# An antibody Fv against an MbcA/ParS/Xre antitoxin, swap by swap

The starting design was an antibody Fv seated across the helices and loops of an MbcA/ParS/Xre antitoxin family protein from Pseudomonadaceae. Everything said here about structures and binding comes from computational prediction rather than measurement.

Target: MGSADGYLSAAMSLQASEVFCRLVETLDALLELYEGDLEGALRWLTAPNVVLANERPVELLATEAGTRAVQQAIHAIEYGLPV

Starting design: VH: QVQLPESGPRLVKPSETLSLTCSVSGESINTIHQHWTWIRQHPGKGLEWIGNINRSGVTVYSPSLKTRLTISIDTSKNQFYLRLNSATAADTAVYYCARIGLGYDRQHGLFYAIDVWGQGTTVTVSS VL: DIVMTQSPLSLPVTPGEPASISCRSSQSLVDFNGNTSLDWYLQKPGQSPQLLIYLVSKRASGVPDRFSGSGSGTYFTLKISRVEAEDVGVYYCMQLSVYPYTFGQGTKVEIK

In silico complex, binder last:
Amino acid sequence: MGSADGYLSAAMSLQASEVFCRLVETLDALLELYEGDLEGALRWLTAPNVVLANERPVELLATEAGTRAVQQAIHAIEYGLPV
Amino acid sequence: QVQLPESGPRLVKPSETLSLTCSVSGESINTIHQHWTWIRQHPGKGLEWIGNINRSGVTVYSPSLKTRLTISIDTSKNQFYLRLNSATAADTAVYYCARIGLGYDRQHGLFYAIDVWGQGTTVTVSS
Amino acid sequence: DIVMTQSPLSLPVTPGEPASISCRSSQSLVDFNGNTSLDWYLQKPGQSPQLLIYLVSKRASGVPDRFSGSGSGTYFTLKISRVEAEDVGVYYCMQLSVYPYTFGQGTKVEIK
């Protein structure tokens, strides 16, 4: 009884921790570009983005593949690459 | 403060290679948010963007010139370069090196702009 | 490629009077940040171009407030409320939304 609940709780905690780490890494990169303006960075994360097929970047962070797409978009903006 | 003098031969024969150097002073060319740029201005015409290079050597070229065009960078010399093969009279222009900066505006967010221009050098393609 | 079309191409002015230059793009100018990436540059006689306006309407540092930019969609305007002799030169609009970056043909502003 308790061991099954404990395993599920630990697995869900690990997954949430991974999503949180991806969010933190992404936000850190954005804050460098946004010169510390947290409100501006969060607006970018939550608004549909033409570079990302009109998806909201924050929703893409739920998966590894979506996170790579978001980080590639930020990198392209920073380095002046074609998007 | 930041200066981008252009140098190289001012006369190029048709079919030969046009080669220019931009020597960056007042800042390091090895800067992540800056994109090092060539722009030209044709006689009696306007400005044409040629291409960019970043500090890592990644280039973006104008499609109309791409097959003849090479832009390169040497961060140890603080210089970037333009090579345009198979020159024709249509390549006669004033050539500018320039900096496209990534800036931030609190009302509008991130933007690119050409914020520094070189003095320009005239290159004539003629026999 | 996005074609930028300026009008007029030549604009003789009398000092003290207003001036207006238009720029049309062949398609909407939405940049990597979802903003309209339309700049104005001024090339004074014998000089390199210099940034005047960025993001449609924002004046670059040191640009007098007699210069203003406006527009949306595919139609943009640069206005000089009272032209001064030092304002002569060639004005270019430029889009930085999509590679390849493209300029308008230029508008030569000169004293009548």

Binder residues are tagged HC (heavy chain) or LC (light chain), and untagged residues are the target's. Numbering is sequential along each chain, not an antibody scheme.

CDR-H1 and CDR-H2 lay against the stretch from Glu78 to Pro82, with H1 also reaching Glu32 and Leu33. CDR-H3 spanned Leu33 to Asp37 and touched Ile77, while the light chain met Tyr34, Ile77, Gly80 and Pro82. Each mutant was compared with the template, meaning the best design up to that point.

## Around CDR-H3 and its neighbouring loops

With HC L102W + LC Y99F, the template was predicted to remain the better binder. HC Leu102 had packed on Ile77, and LC Tyr99 had rested on Pro82 and hydrogen-bonded to the Gly80 backbone. The mutant had no reliable pose. Either the bulky indole or the missing hydroxyl could have been responsible.

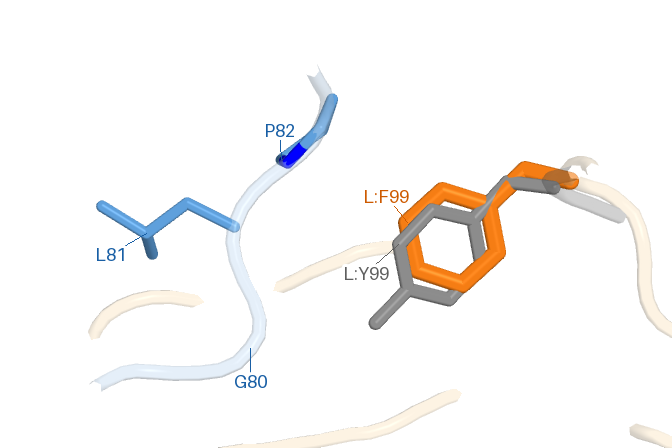
LC Y99F near Gly80, Leu81 and Pro82, laid onto the earlier design's pose, with the old side chain gray, the new one orange and target residues blue. Dashes in these pictures mark polar contacts in a single prediction; the text follows the consensus of the predictions, so the two can differ.

When HC R55E went in, predicted affinity held. Arginine and glutamate alike only grazed Tyr79, which probably explains why this CDR-H2 position tolerated a charge reversal. A few contacts appeared elsewhere, but the template stayed.

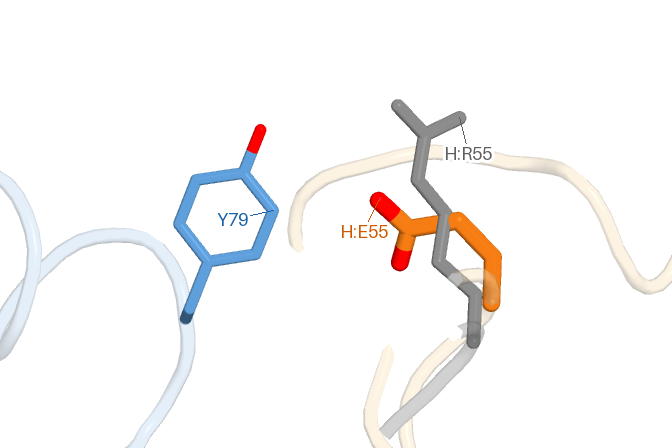
HC R55E beside Tyr79.

Introducing HC V58L + Y104K weakened predicted binding sharply. HC Val58 had packed on Leu81, while HC Tyr104 had covered Tyr34, Glu35 and Asp37 and hydrogen-bonded to Asp37. Lysine might seem suited to that acidic patch, but no trustworthy pose emerged, and the two swaps could not be judged separately.

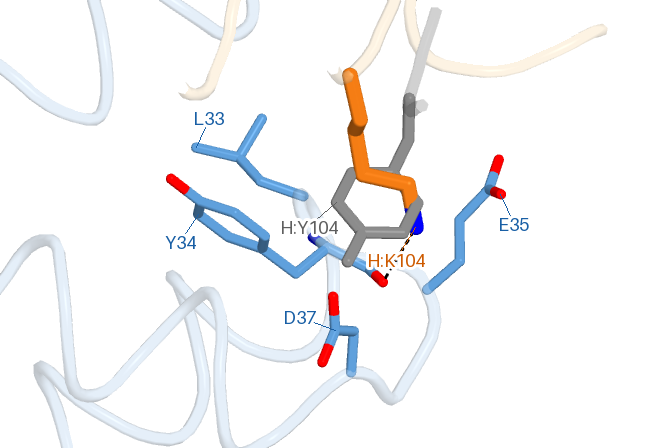
HC Y104K with Leu33, Tyr34, Glu35 and Asp37.

Following HC R106K, the binder was expected to bind about as tightly as the template. The arginine's salt bridge to Asp37 gave way to glancing contact with Asp37 and Arg43, suggesting that the bridge contributed little. The swap was not kept.

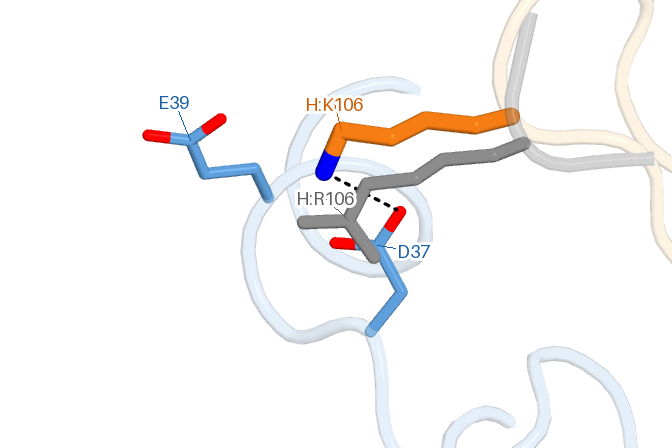
HC R106K near Asp37 and Glu39.

Against LC F32V, the template was by far the better predicted binder. LC Phe32 in CDR-L1 had packed on Ile77, and the valine mutant could not be placed with confidence. Valine may have been too short to maintain that hydrophobic contact in this template.

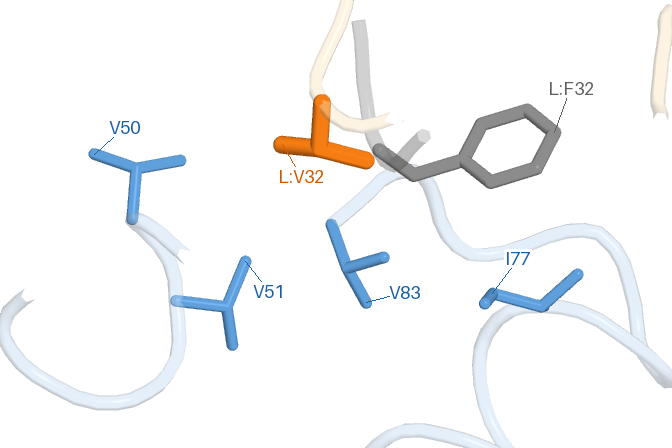
LC F32V among Val50, Val51, Ile77 and Val83.

When HC R55Y + L110W went in, predicted affinity fell steeply, with no dependable pose. HC Arg55 had only brushed Tyr79, whereas HC Leu110 had packed against Leu33 and Tyr34. Crowding by tryptophan was a plausible cause, though neither swap was tested alone.

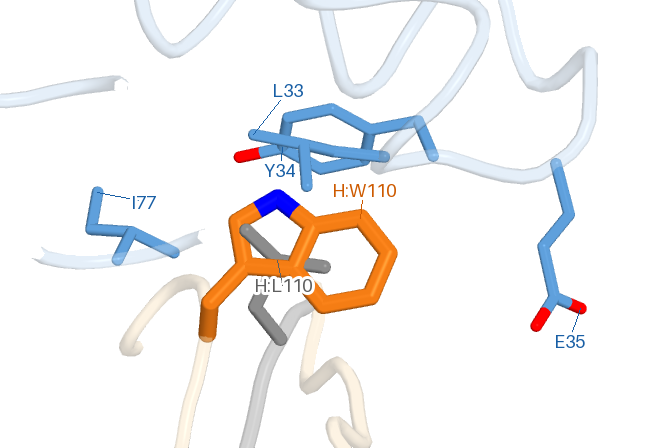
HC L110W with Leu33, Tyr34, Glu35 and Ile77.

Introducing HC Y104F also left modelled binding much weaker and the pose uncertain. This swap removed only the hydroxyl from the ring that had lain over Tyr34, Glu35 and Asp37. The hydrogen bond to Asp37 therefore seemed important, perhaps because a covered carboxylate needs a polar partner.

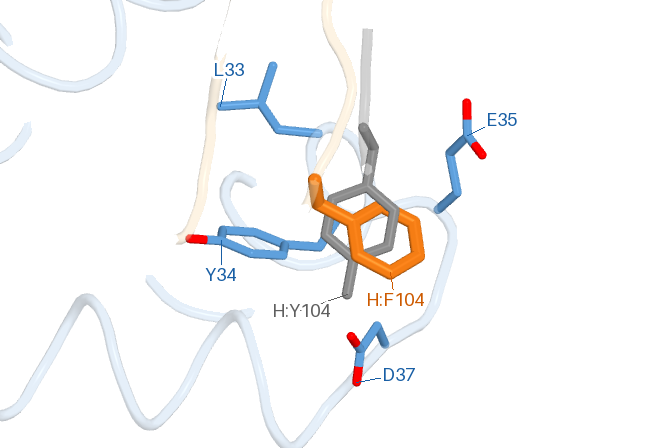
HC Y104F facing Leu33, Tyr34, Glu35 and Asp37.

## CDR-H1 against Glu32 and the Glu78 region

Following HC I32K, the binder was predicted to bind more tightly, and this mutant became the template. Isoleucine had packed on Glu78 and Tyr79, but lysine reached Glu32 and formed a salt bridge. Pairing those charges apparently outweighed the loss of HC Val58's packing on Leu81 and LC Tyr99's bond to Gly80.

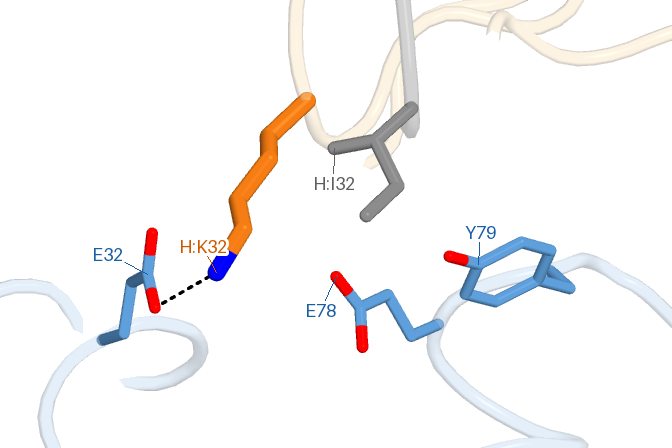
HC I32K with Glu32, Glu78 and Tyr79.

With HC H33Y + LC N33H, the template remained the better binder in the prediction. HC Tyr33 kept the histidine's contacts with Glu32, Leu33 and Glu78 and added Ile77, which LC position 33 touched both before and after. New salt bridges formed elsewhere, but HC Lys32 lost its packing on Glu32 and HC Val60 left Pro82. Those shifts may have mattered, though neither swap could be singled out.

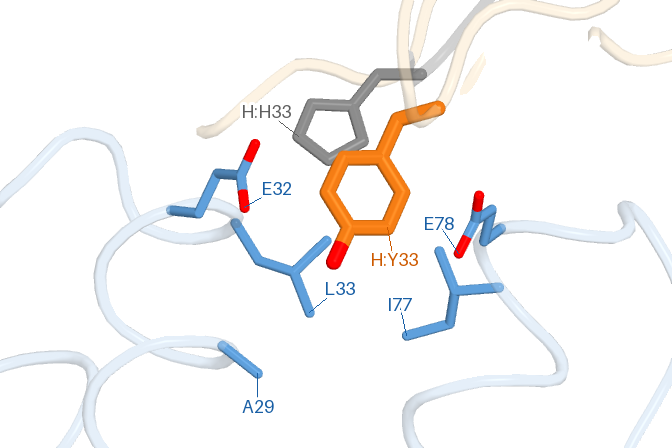
HC H33Y near Ala29, Glu32, Leu33, Ile77 and Glu78.

When HC H35F went in, predicted affinity rose, and the swap was carried forward. In the template, histidine had packed on Tyr79 and hydrogen-bonded to the Glu78 backbone. Phenylalanine gave up that bond and lay across Glu78, Tyr79 and Gly80, while LC Tyr99 regained its bond to Gly80. Glycine leaves the backbone exposed, which likely suited a flat, nonpolar ring.

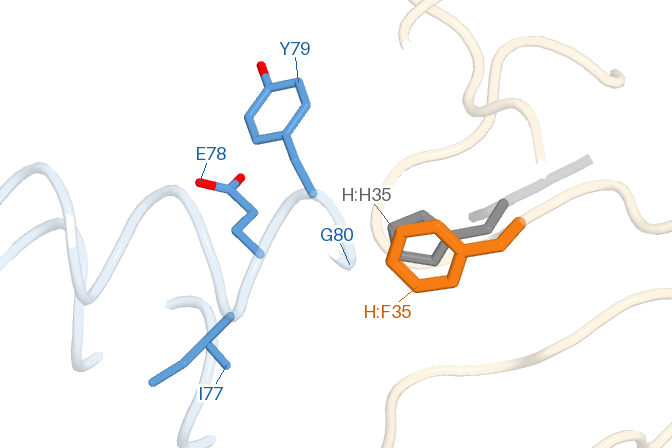
HC H35F against Ile77, Glu78, Tyr79 and Gly80.

Introducing HC F35E weakened computed binding, so phenylalanine stayed. Glutamate made only faint contact with Tyr79 and Gly80. It lacked the ring's packing surface and brought negative charge near Glu78 and backbone carbonyls, probably a poor match on both counts.

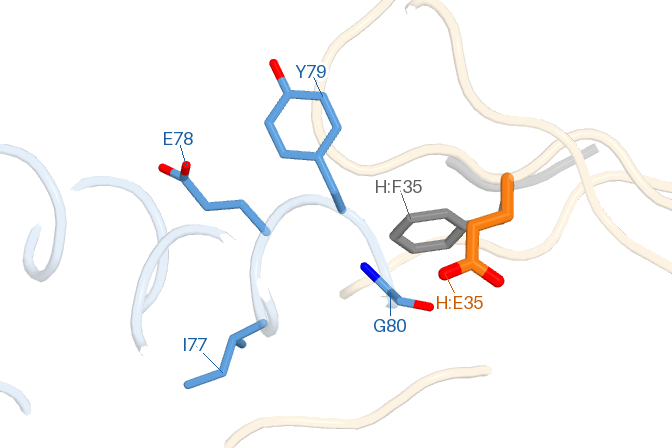
HC F35E near Ile77, Glu78, Tyr79 and Gly80.

## The Asp37 patch and the CDR-L1 contact

Following HC S56L + Y104N, the binder was expected to bind more tightly, and both swaps entered the template. HC Ser56 had scarcely reached Tyr79, whereas leucine packed on it. HC Asn104 gave up the tyrosine's packing on Glu35 and Asp37, but kept the Tyr34 contact and the Asp37 hydrogen bond, and added a bond to the Tyr34 backbone. Both changes made chemical sense, and this mutant alone could not divide the credit.

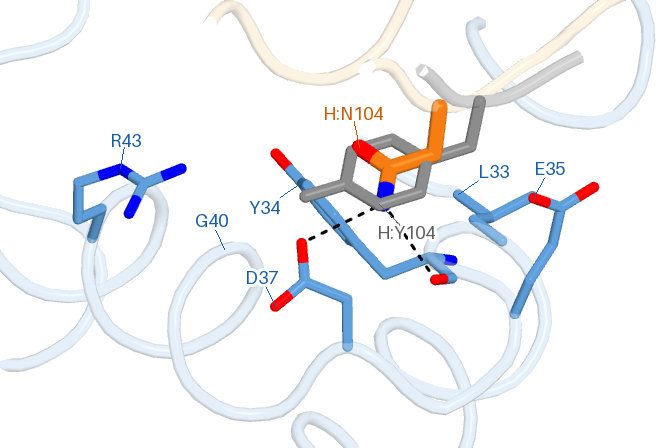
HC Y104N with Leu33, Tyr34, Glu35, Asp37, Gly40 and Arg43.

Against HC R106N + LC F32S, the template was again the better predicted binder. HC Asn106 kept a backbone hydrogen bond to Arg43 but lost the arginine's packing and salt bridge with Asp37. LC Ser32 left Ile77, touching Val51 and bonding to Asn49 through its backbone instead. Since HC R106K had shed the bridge harmlessly, the lost Ile77 packing was the likelier, though unproven, cause.

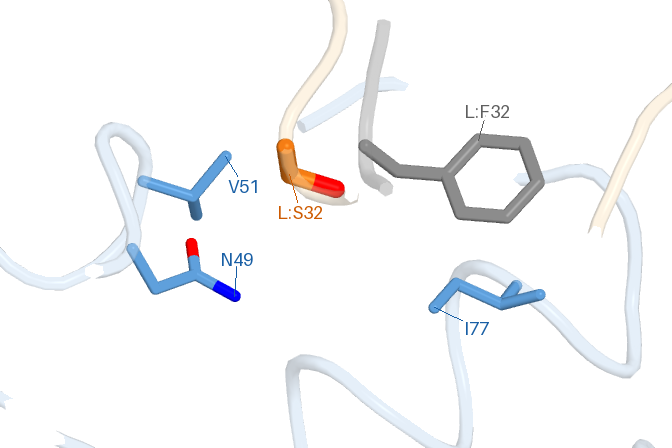
LC F32S near Asn49, Val51 and Ile77.

When LC F32I went in, predicted affinity held. Unlike serine, isoleucine retained the Ile77 contact, and it added packing on Val51 and Ala73 plus backbone hydrogen bonds to Trp44 and Asn49. It appeared to be an adequate hydrophobic substitute, though the contacts did not explain why it gained nothing. The template was unchanged.

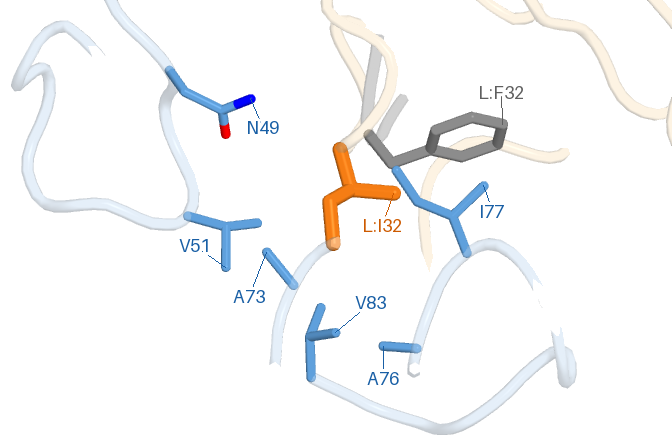
LC F32I among Asn49, Val51, Ala73, Ala76, Ile77 and Val83.

Introducing HC R55E + N104Y weakened predicted binding greatly. HC position 55 had no consistent contact either way. The restored tyrosine recovered its old contacts, including the Asp37 bond, but lacked asparagine's bond to the Tyr34 backbone, and HC Arg106 lost its bond to Arg43. HC R55E had been neutral on an earlier template, so this pointed toward asparagine as the better fit at HC position 104.

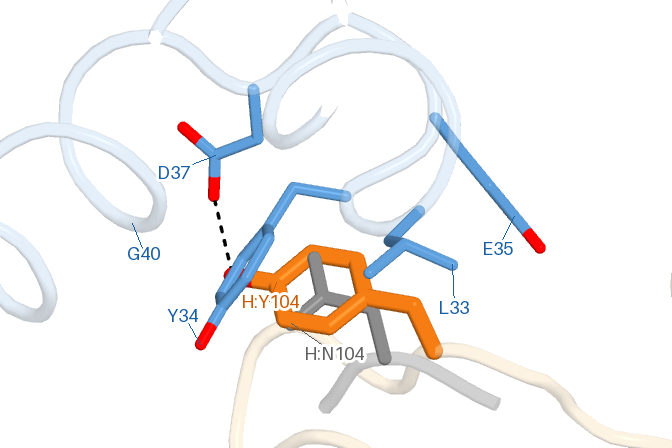
HC N104Y with Leu33, Tyr34, Glu35, Asp37 and Gly40.

Following LC F32I + G34N, the binder was modelled to bind more tightly, and the pair joined the template. LC Ile32 made the same contacts as it had alone. LC Gly34 had made no lasting contact, while asparagine lightly touched Trp44 and the loop from Ala47 to Val50. Elsewhere, HC His33 gained a hydrogen bond to Glu32. Because isoleucine alone had been neutral on the same template, LC G34N seemed to supply the gain, at least in this pairing. It may have steadied CDR-L1, since its light contacts explained little.

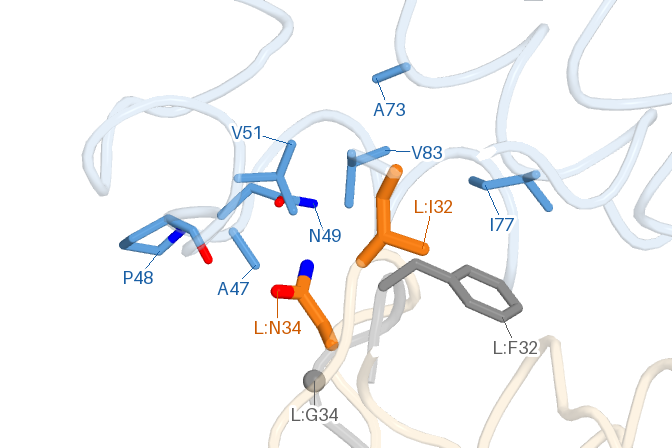
LC F32I + G34N with Ala47, Pro48, Asn49, Val51, Ala73, Ile77 and Val83.

## HC positions 30 and 106

With HC N30T, the template was matched as a predicted binder and stayed in place. Neither side chain at this CDR-H1 position engaged the target consistently. A salt bridge from HC Arg55 to Glu78 appeared without evident benefit.

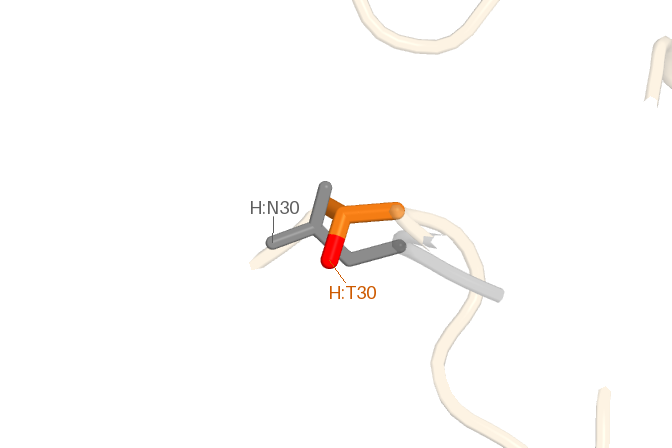
HC N30T, with no target residue close enough to be drawn.

When HC R106K went into this template, predicted affinity held once more, and arginine was retained. Lysine lost the packing and salt bridge with Asp37 but preserved the backbone hydrogen bond to Arg43, again suggesting that the bridge was dispensable.

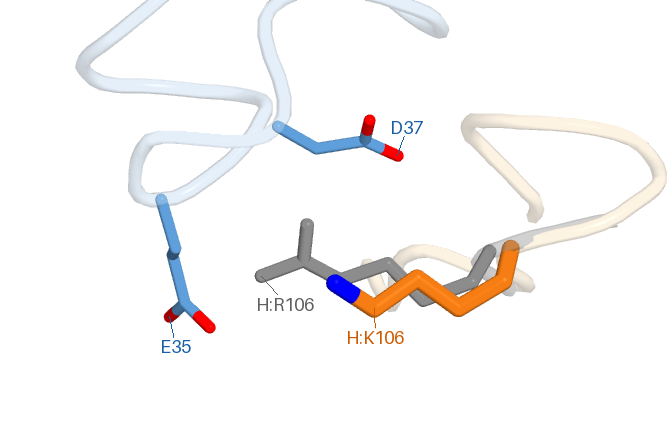
HC R106K near Glu35 and Asp37.

## The resulting interface

The best design carried HC I32K + H35F + S56L + Y104N and LC F32I + G34N. It was predicted to bind far better than the starting design, with a confidently modelled interface.

Final design: VH: QVQLPESGPRLVKPSETLSLTCSVSGESINTKHQFWTWIRQHPGKGLEWIGNINRLGVTVYSPSLKTRLTISIDTSKNQFYLRLNSATAADTAVYYCARIGLGNDRQHGLFYAIDVWGQGTTVTVSS VL: DIVMTQSPLSLPVTPGEPASISCRSSQSLVDINNNTSLDWYLQKPGQSPQLLIYLVSKRASGVPDRFSGSGSGTYFTLKISRVEAEDVGVYYCMQLSVYPYTFGQGTKVEIK

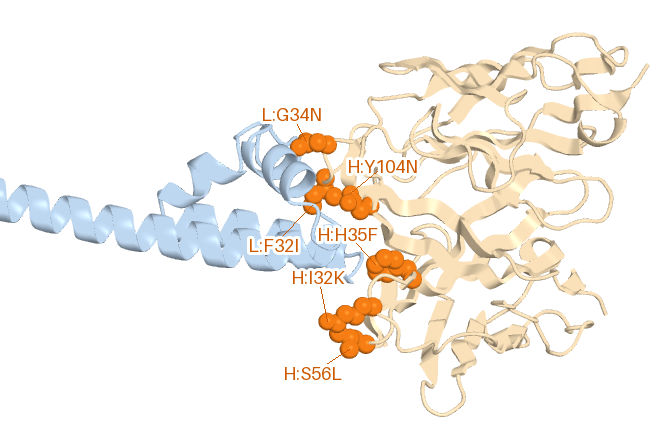
The whole final complex, with the target pale blue, the binder pale orange and side chains that differ from the start as orange spheres.

Along the target's Ile77 to Pro82 stretch, the predictions favored nonpolar packing backed by hydrogen bonds to the target backbone. That meant phenylalanine at HC position 35 over Tyr79 and Gly80, and phenylalanine or isoleucine at LC position 32 against Ile77, the isoleucine doing best alongside LC Asn34. HC Leu56, Val60 and Leu102 added packing, while HC Asn54, HC Tyr112 and LC Tyr99 supplied the backbone bonds.

On the acidic side, they favored lysine at HC position 32 for Glu32 and a neutral hydrogen-bond donor at HC position 104, preferably asparagine, for Asp37 and the Tyr34 backbone. HC position 106 accepted arginine or lysine, and HC Leu110 covered Leu33 and Tyr34.

The predictions argued against glutamate at HC position 35, phenylalanine at HC position 104 and valine at LC position 32. Serine at LC position 32, lysine at HC position 104, and larger aromatics at HC positions 33, 102 and 110 also looked unfavorable, though each was seen only together with another swap.